Client: How does a small helical binder hold a surface that mixes oily side chains with charged ones? My target is a bacterial transcriptional regulator.

Target sequence: MGFFSKLFGSKKSESKNEQVEPTHYNDYLIYPEAKQEGGQFRIAGRICKEINGELKTHHFIRSDLLSSRHDAETFMIKKSEMFIDQMGEKMFD

Starting 71-residue minibinder: SSYLREFMRFLEHFQDPEVVEKARRVVRRRRRRVLRRVKRFVRRYENADLSVDKLRLKMMRFAERLVKELQ

Co-folded model of the target and the binder:
């Protein structure tokens, strides 16, 4: 098992209490799940797509910290749409 | 060789496109030096007791420093 394979691994889904209604984009589901870090919120969440009957998940995280959860989740959606446009299904490789 | 391929694959998945493009150029121009620094990073953190998200963030910051220093 190489070091890099750890970075591409994913954990099980968040608890239902933290579940946010997804945004649909080009047959992908975007789940904004900003993480509170002190008084700020990290841009983070999941990008999902069903491929060959299996739900694939890409864990999305960025360096950005914002002062409101709403802003962090809004930017996560926008950045995810750009990422989907650029990477497509390769994000799950 | 596989270190640099995996490093660039990581950046393509987790880093902003502007940093990825700069990193691609630095890898091309300074291959041996970048390889040495990526290997050192991996060696330092391969057994670290850190969450996956913290490792991702550390590598993203490492890439930003690498680009700044070697561009």
């Amino acid at each position: 098992m190489g070091f890099f394979s750890k970075l591409f691994g994913s954990k099980k889904s968040e608890s239902k209490n933290e579940q946010v209604e997804p945004t649909h984009y080009n047959d992908y589901l975007i789940y904004p799940e900003a993480k509170q870090e002190g008084g700020q919120f990290r841009i983070a969440g999941r990008i999902c797509k069903e491929i060959n009957g299996e739900l694939k998940t890409h864990h999305f995280i960025r360096s950005d910290l914002l002062s409101s959860r709403h802003d962090a989740e809004t930017f996560m959606i926008k950045k995810s749409e750009m990422f989907i446009d650029q990477m497509g299904e390769k994000m799950f490789d | 060789s596989s270190y640099l391929r995996e490093f660039m694959r990581f950046l393509e998945h987790f880093q902003d496109p502007e940093v990825v493009e700069k990193a691609r150029r630095v890898v091309r121009r300074r291959r041996r030096r970048v390889l040495r620094r990526v290997k050192r990073f991996v060696r330092r953190y391969e057994n670290a007791d850190l969450s996956v998200d913290k490792l991702r963030l550390k590598m993203m910051r490492f890439a930003e420093r690498l680009v700044k220093e070697l561009q």

Consultant: It has to cover a hydrophobic helical patch, the target's F3, F4, L7 and F8, and a neighboring stretch where I61 lies among basic K35, R42 and R62. All structures and binding effects here are computed predictions, not measurements.

Client: Binder F14, in helix 1, rests against target F8, H58 and I61, and its backbone hydrogen-bonds to R62. What does F14E do?

Consultant: It is predicted to destabilize the complex. No reliable pose emerges, but a carboxylate probably suits these largely nonpolar neighbors poorly.

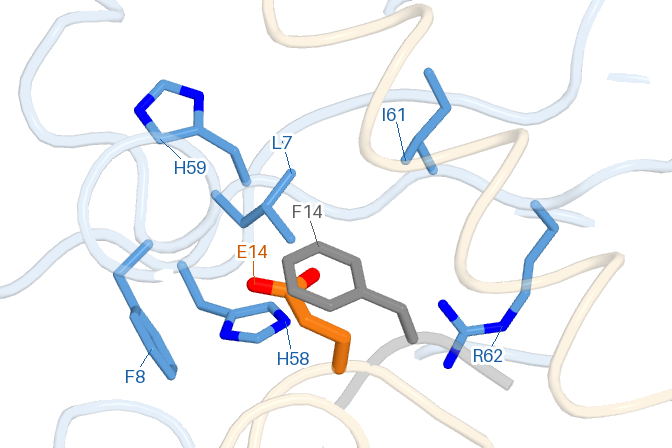
F14E near target F8, H58 and I61, with the old side chain gray, the new one orange and target residues blue. Only one of the repeated predictions is pictured each time, with dashes for its possible hydrogen bonds; the text goes by what most predictions agree on, which may be fewer bonds.

Client: What about F7R+D16E? F7 touches target F4, and loop residue D16 forms salt bridges with target R62 and K79.

Consultant: The pair is predicted to destabilize the complex greatly, leaving the pose uncertain. Charge beside F4 or an overlong acid could be responsible.

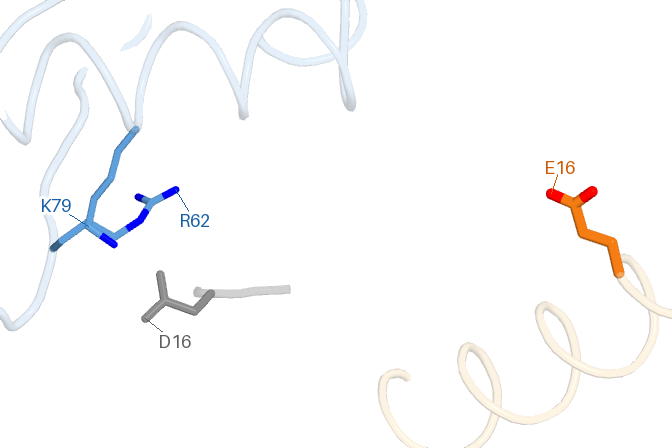
D16E, overlaid on the earlier pose, with target R62 and K79.

Client: And V42L+L57M? V42, in helix 3, meets target F3 and F4; L57, in helix 4, meets target R42 and I61.

Consultant: Destabilization is predicted, with no dependable pose. Both mutations stay hydrophobic, so shape may matter.

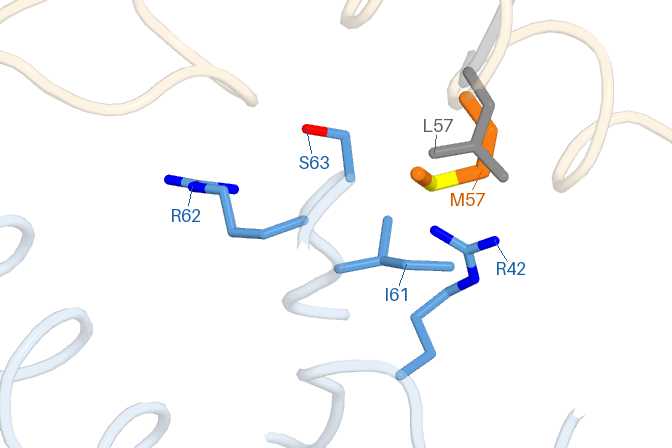
L57M beside target R42 and I61.

Client: Suppose L57M alone replaces that leucine against target R42 and I61?

Consultant: It too is predicted to destabilize the complex, so V42L need not explain the previous loss. The placement is unresolved, but flexible methionine may fit less snugly than branched leucine.

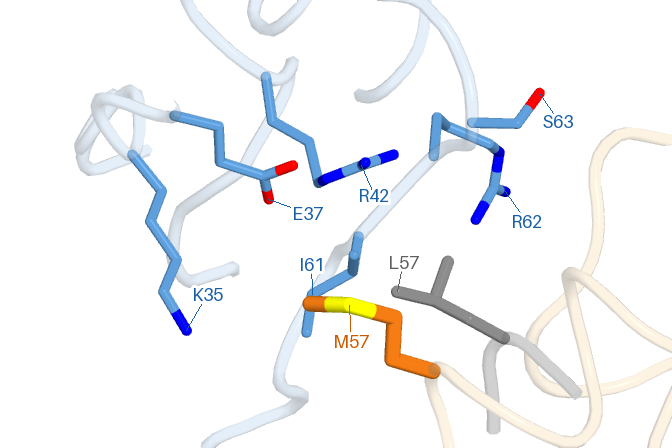
L57M among target K35, E37, R42 and I61.

Client: D53, in helix 4, pairs with target K35 and touches I61. How does D53E+L57E fare, with that same leucine replaced?

Consultant: This variant is predicted to destabilize the complex and has no trustworthy pose. Acids might complement K35 and R42, but lost hydrophobic cover for I61 may outweigh that.

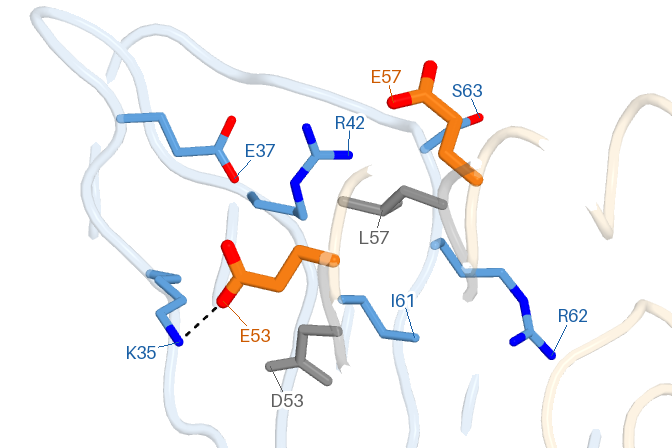
D53E+L57E with target K35, R42 and I61.

Client: F14K+R30N changes the ring beside target F8, H58 and I61, plus a loop residue with no steady target contact. The result?

Consultant: The prediction is a less stable complex of uncertain geometry. I suspect the lost ring, though R30N is not tested separately.

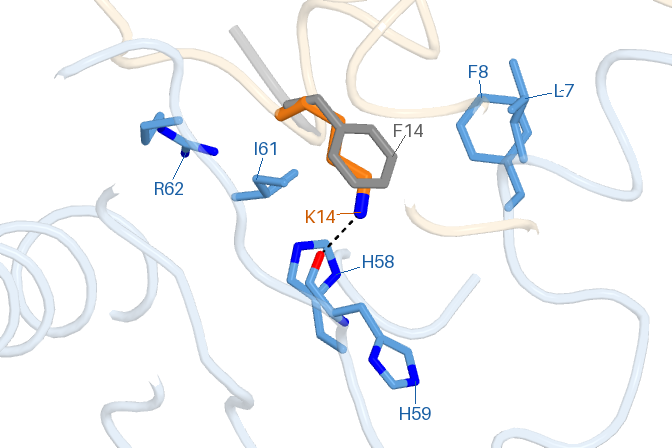
F14K near target F8, H58 and I61.

Client: What of H13E+D53Q? H13 nestles among target F8, H58, M87 and M91, while D53 has its K35 salt bridge and I61 contact.

Consultant: Together they are predicted to destabilize the complex. The pose is unclear; either charge beside the methionines or the neutralized aspartate could be costly.

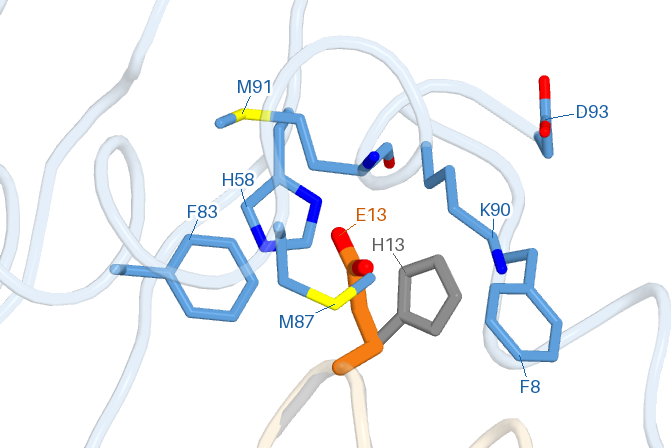
H13E, overlaid on the earlier pose, with target F8, H58, M87 and M91.

Client: Then F14L, putting leucine where the ring meets target F8, H58 and I61?

Consultant: It is predicted to destabilize the complex severely, again without a credible pose. Hydrophobicity alone apparently cannot replace the broad, flat ring.

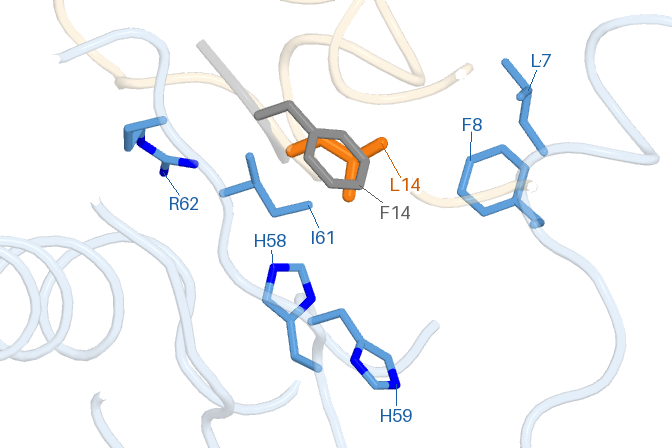
F14L beside target F8, H58 and I61.

Client: Binder R61, in helix 4, lies close to target R42. What happens with R61Y?

Consultant: This mutation is predicted to stabilize the complex greatly, and the variant becomes the running best. Y61 hydrogen-bonds to target R42 and the backbone of S63, and leans on S63, while binder M60 gains contact with target R62. Trading repulsion between arginines for hydrogen bonds probably explains the gain.

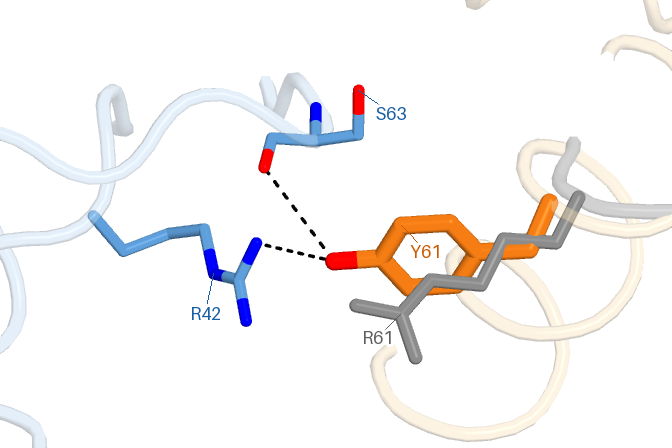
R61Y with target R42 and S63.

Client: On that design, Y3 touches target M1 and E64 hydrogen-bonds to target S63. How about Y3L+E64N?

Consultant: A large destabilization is predicted. L3 contacts target F4 instead, and N64 only grazes S63. Despite some gains elsewhere, binder F14 loses H58 and V42 loses F4. The missing hydrogen bond may contribute, but neither mutation is isolated.

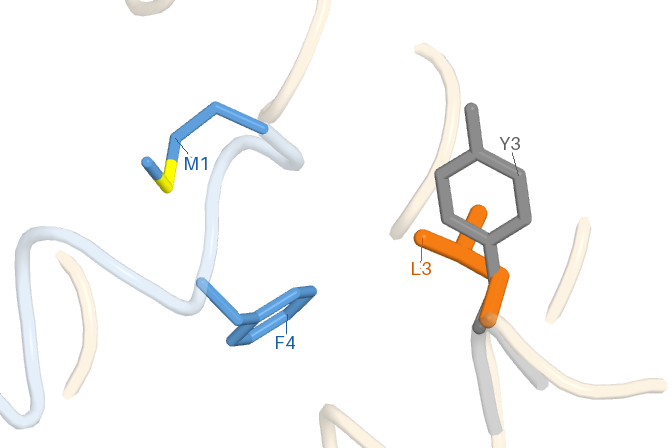
Y3L near target M1 and F4.

Client: And E46Q+M60L? E46 hydrogen-bonds through its backbone to target K6, and M60 lies against target I61 and R62.

Consultant: These are predicted to stabilize the complex, so both join R61Y in the running best. Q46 keeps the backbone bond, and L60 retains only R62. Binder L55 gains contacts with target F3 and L7, while Y3 loses M1. Better seating on the hydrophobic patch may be the reason, though the credit is shared.

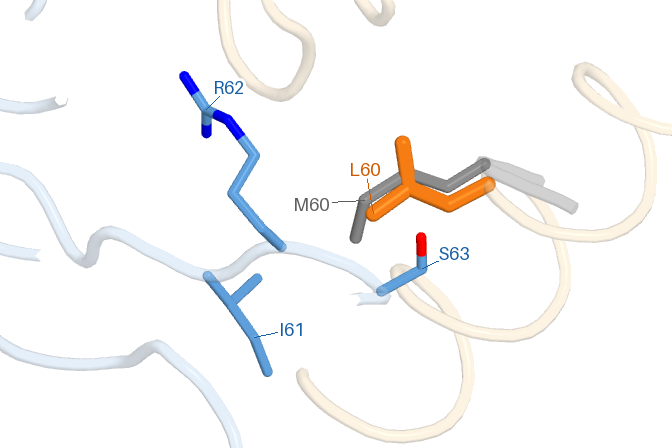
M60L beside target I61, R62 and S63.

Client: In this new setting F14 still meets target F8, H58 and I61. What does F14L do here?

Consultant: The complex is predicted to be much less stable. L14 keeps the backbone bond to R62 but none of the ring's packing, and binder R56 loses target I61. Leucine seems unable to span those neighbors.

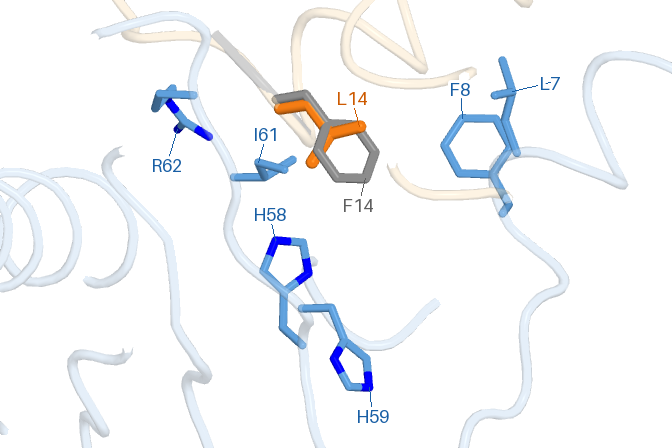
F14L with target F8, H58, I61 and R62.

Client: R9W+F14Q changes that ring and also R9, which touches target F8 and hydrogen-bonds to the backbone of D93. How does it compare?

Consultant: It is predicted to destabilize the complex sharply. W9 contacts F8 and D93 without the hydrogen bond. Q14 bonds to the backbone of target H59 and keeps the R62 link, but the ring's packing disappears, and binder H13 loses F8. One new polar bond seemingly cannot repay those losses.

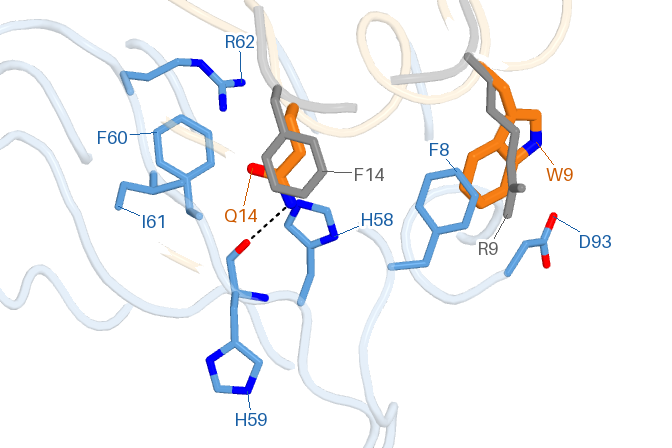
R9W+F14Q with target F8, H58, H59, R62 and D93.

Client: What about E6Y+V42T, where E6 touches target F4, and V42 both F3 and F4?

Consultant: Predicted stability is essentially unchanged, and the running best stays. Y6 reaches target M1 as well as F4, while T42 keeps only F3. Binder F7 loses F4 and F14 loses F8, so gains and losses may cancel.

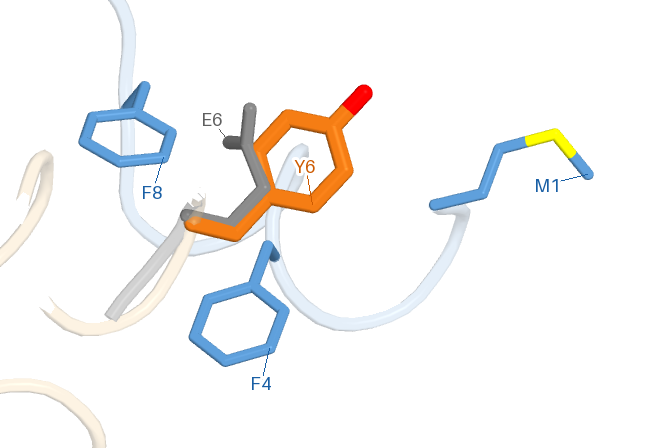
E6Y near target M1, F4 and F8.

Client: L55 sits against target F3 and L7, and L57 against R42 and I61. What comes of L55M+L57F?

Consultant: The pair is predicted to destabilize the complex substantially. Both keep their partners, and F57 adds S63. However, binder F14 loses H58, Y45 loses F3 and D53 loses I61, suggesting that the altered shapes shift the binder.

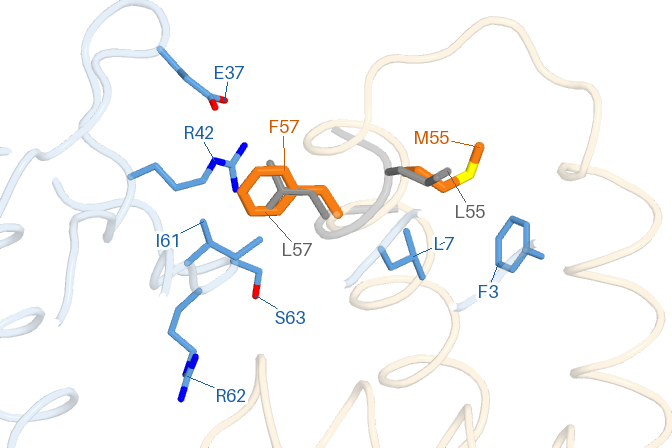
L55M+L57F with target F3, L7, R42, I61 and S63.

Client: And E6K+L57A, changing the glutamate on target F4 and the leucine on R42 and I61?

Consultant: Predicted stability falls steeply. K6 still touches F4, but A57 scarcely reaches R42. Binder D53 loses I61 and L55 loses F3 and L7, despite new hydrogen bonds from H13 and Q15. Alanine probably leaves a gap, though E6K may contribute.

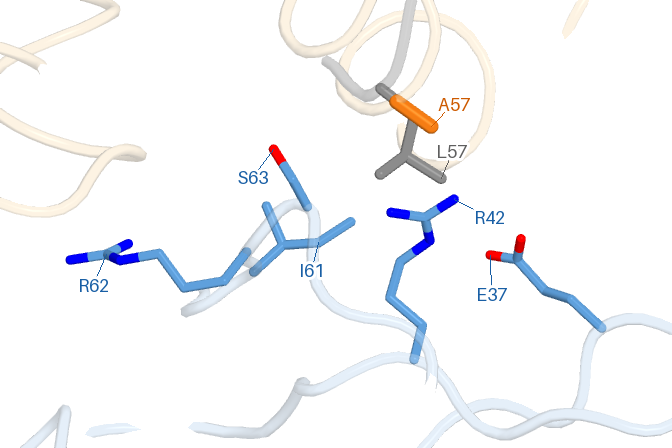
L57A near target R42 and I61.

Client: E12 only brushes target F83 and M87, and D53 now contacts just I61. What does E12D+D53W do?

Consultant: It is predicted to destabilize the complex. D12 remains marginal, while W53 spreads over target K35, R42, A44 and I61. Binder Y3 regains M1, but L55 loses F3 and L7, so the bulky ring may pull helix 4 off that patch.

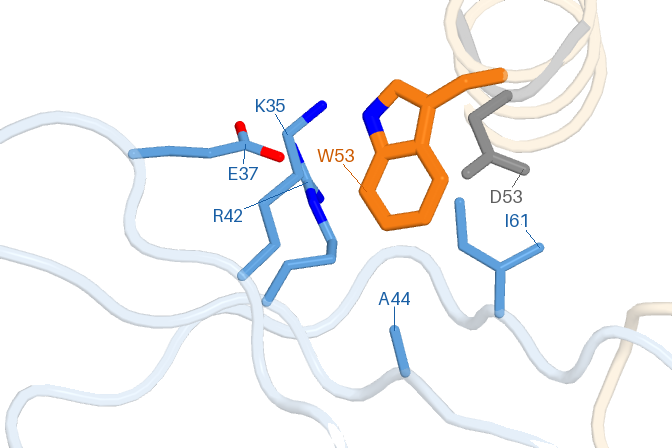
D53W among target K35, R42, A44 and I61.

Client: Which design is best overall?

Consultant: The one carrying E46Q+M60L+R61Y, predicted to form a far more stable complex than the start, with a confidently modelled interface.

Final sequence: SSYLREFMRFLEHFQDPEVVEKARRVVRRRRRRVLRRVKRFVRRYQNADLSVDKLRLKMLYFAERLVKELQ

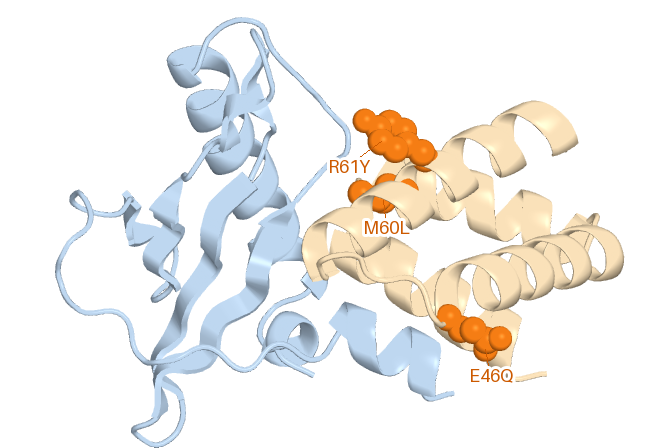
The final complex, with the target pale blue, the binder pale orange and mutated side chains as orange spheres.

Client: So what does this target want from a binder?

Consultant: The predictions favor hydrophobic cover for target F3, F4, L7 and F8, supplied by binder F7, F10, F41, V42, Y45, L55 and M59. They favor phenylalanine at binder position 14, leucine at 57, and a neutral hydrogen-bonding tyrosine at 61, facing target R42 and S63. Q46 and L60 are supported as a pair. Binder H13 near the target's methionines, D16 between R62 and K79, small D53 and E64 beside S63 also look worth keeping, though none was changed alone. They disfavor positive charge facing target R42, losing the ring at 14, and bulk that adds local contacts while loosening the hydrophobic patch.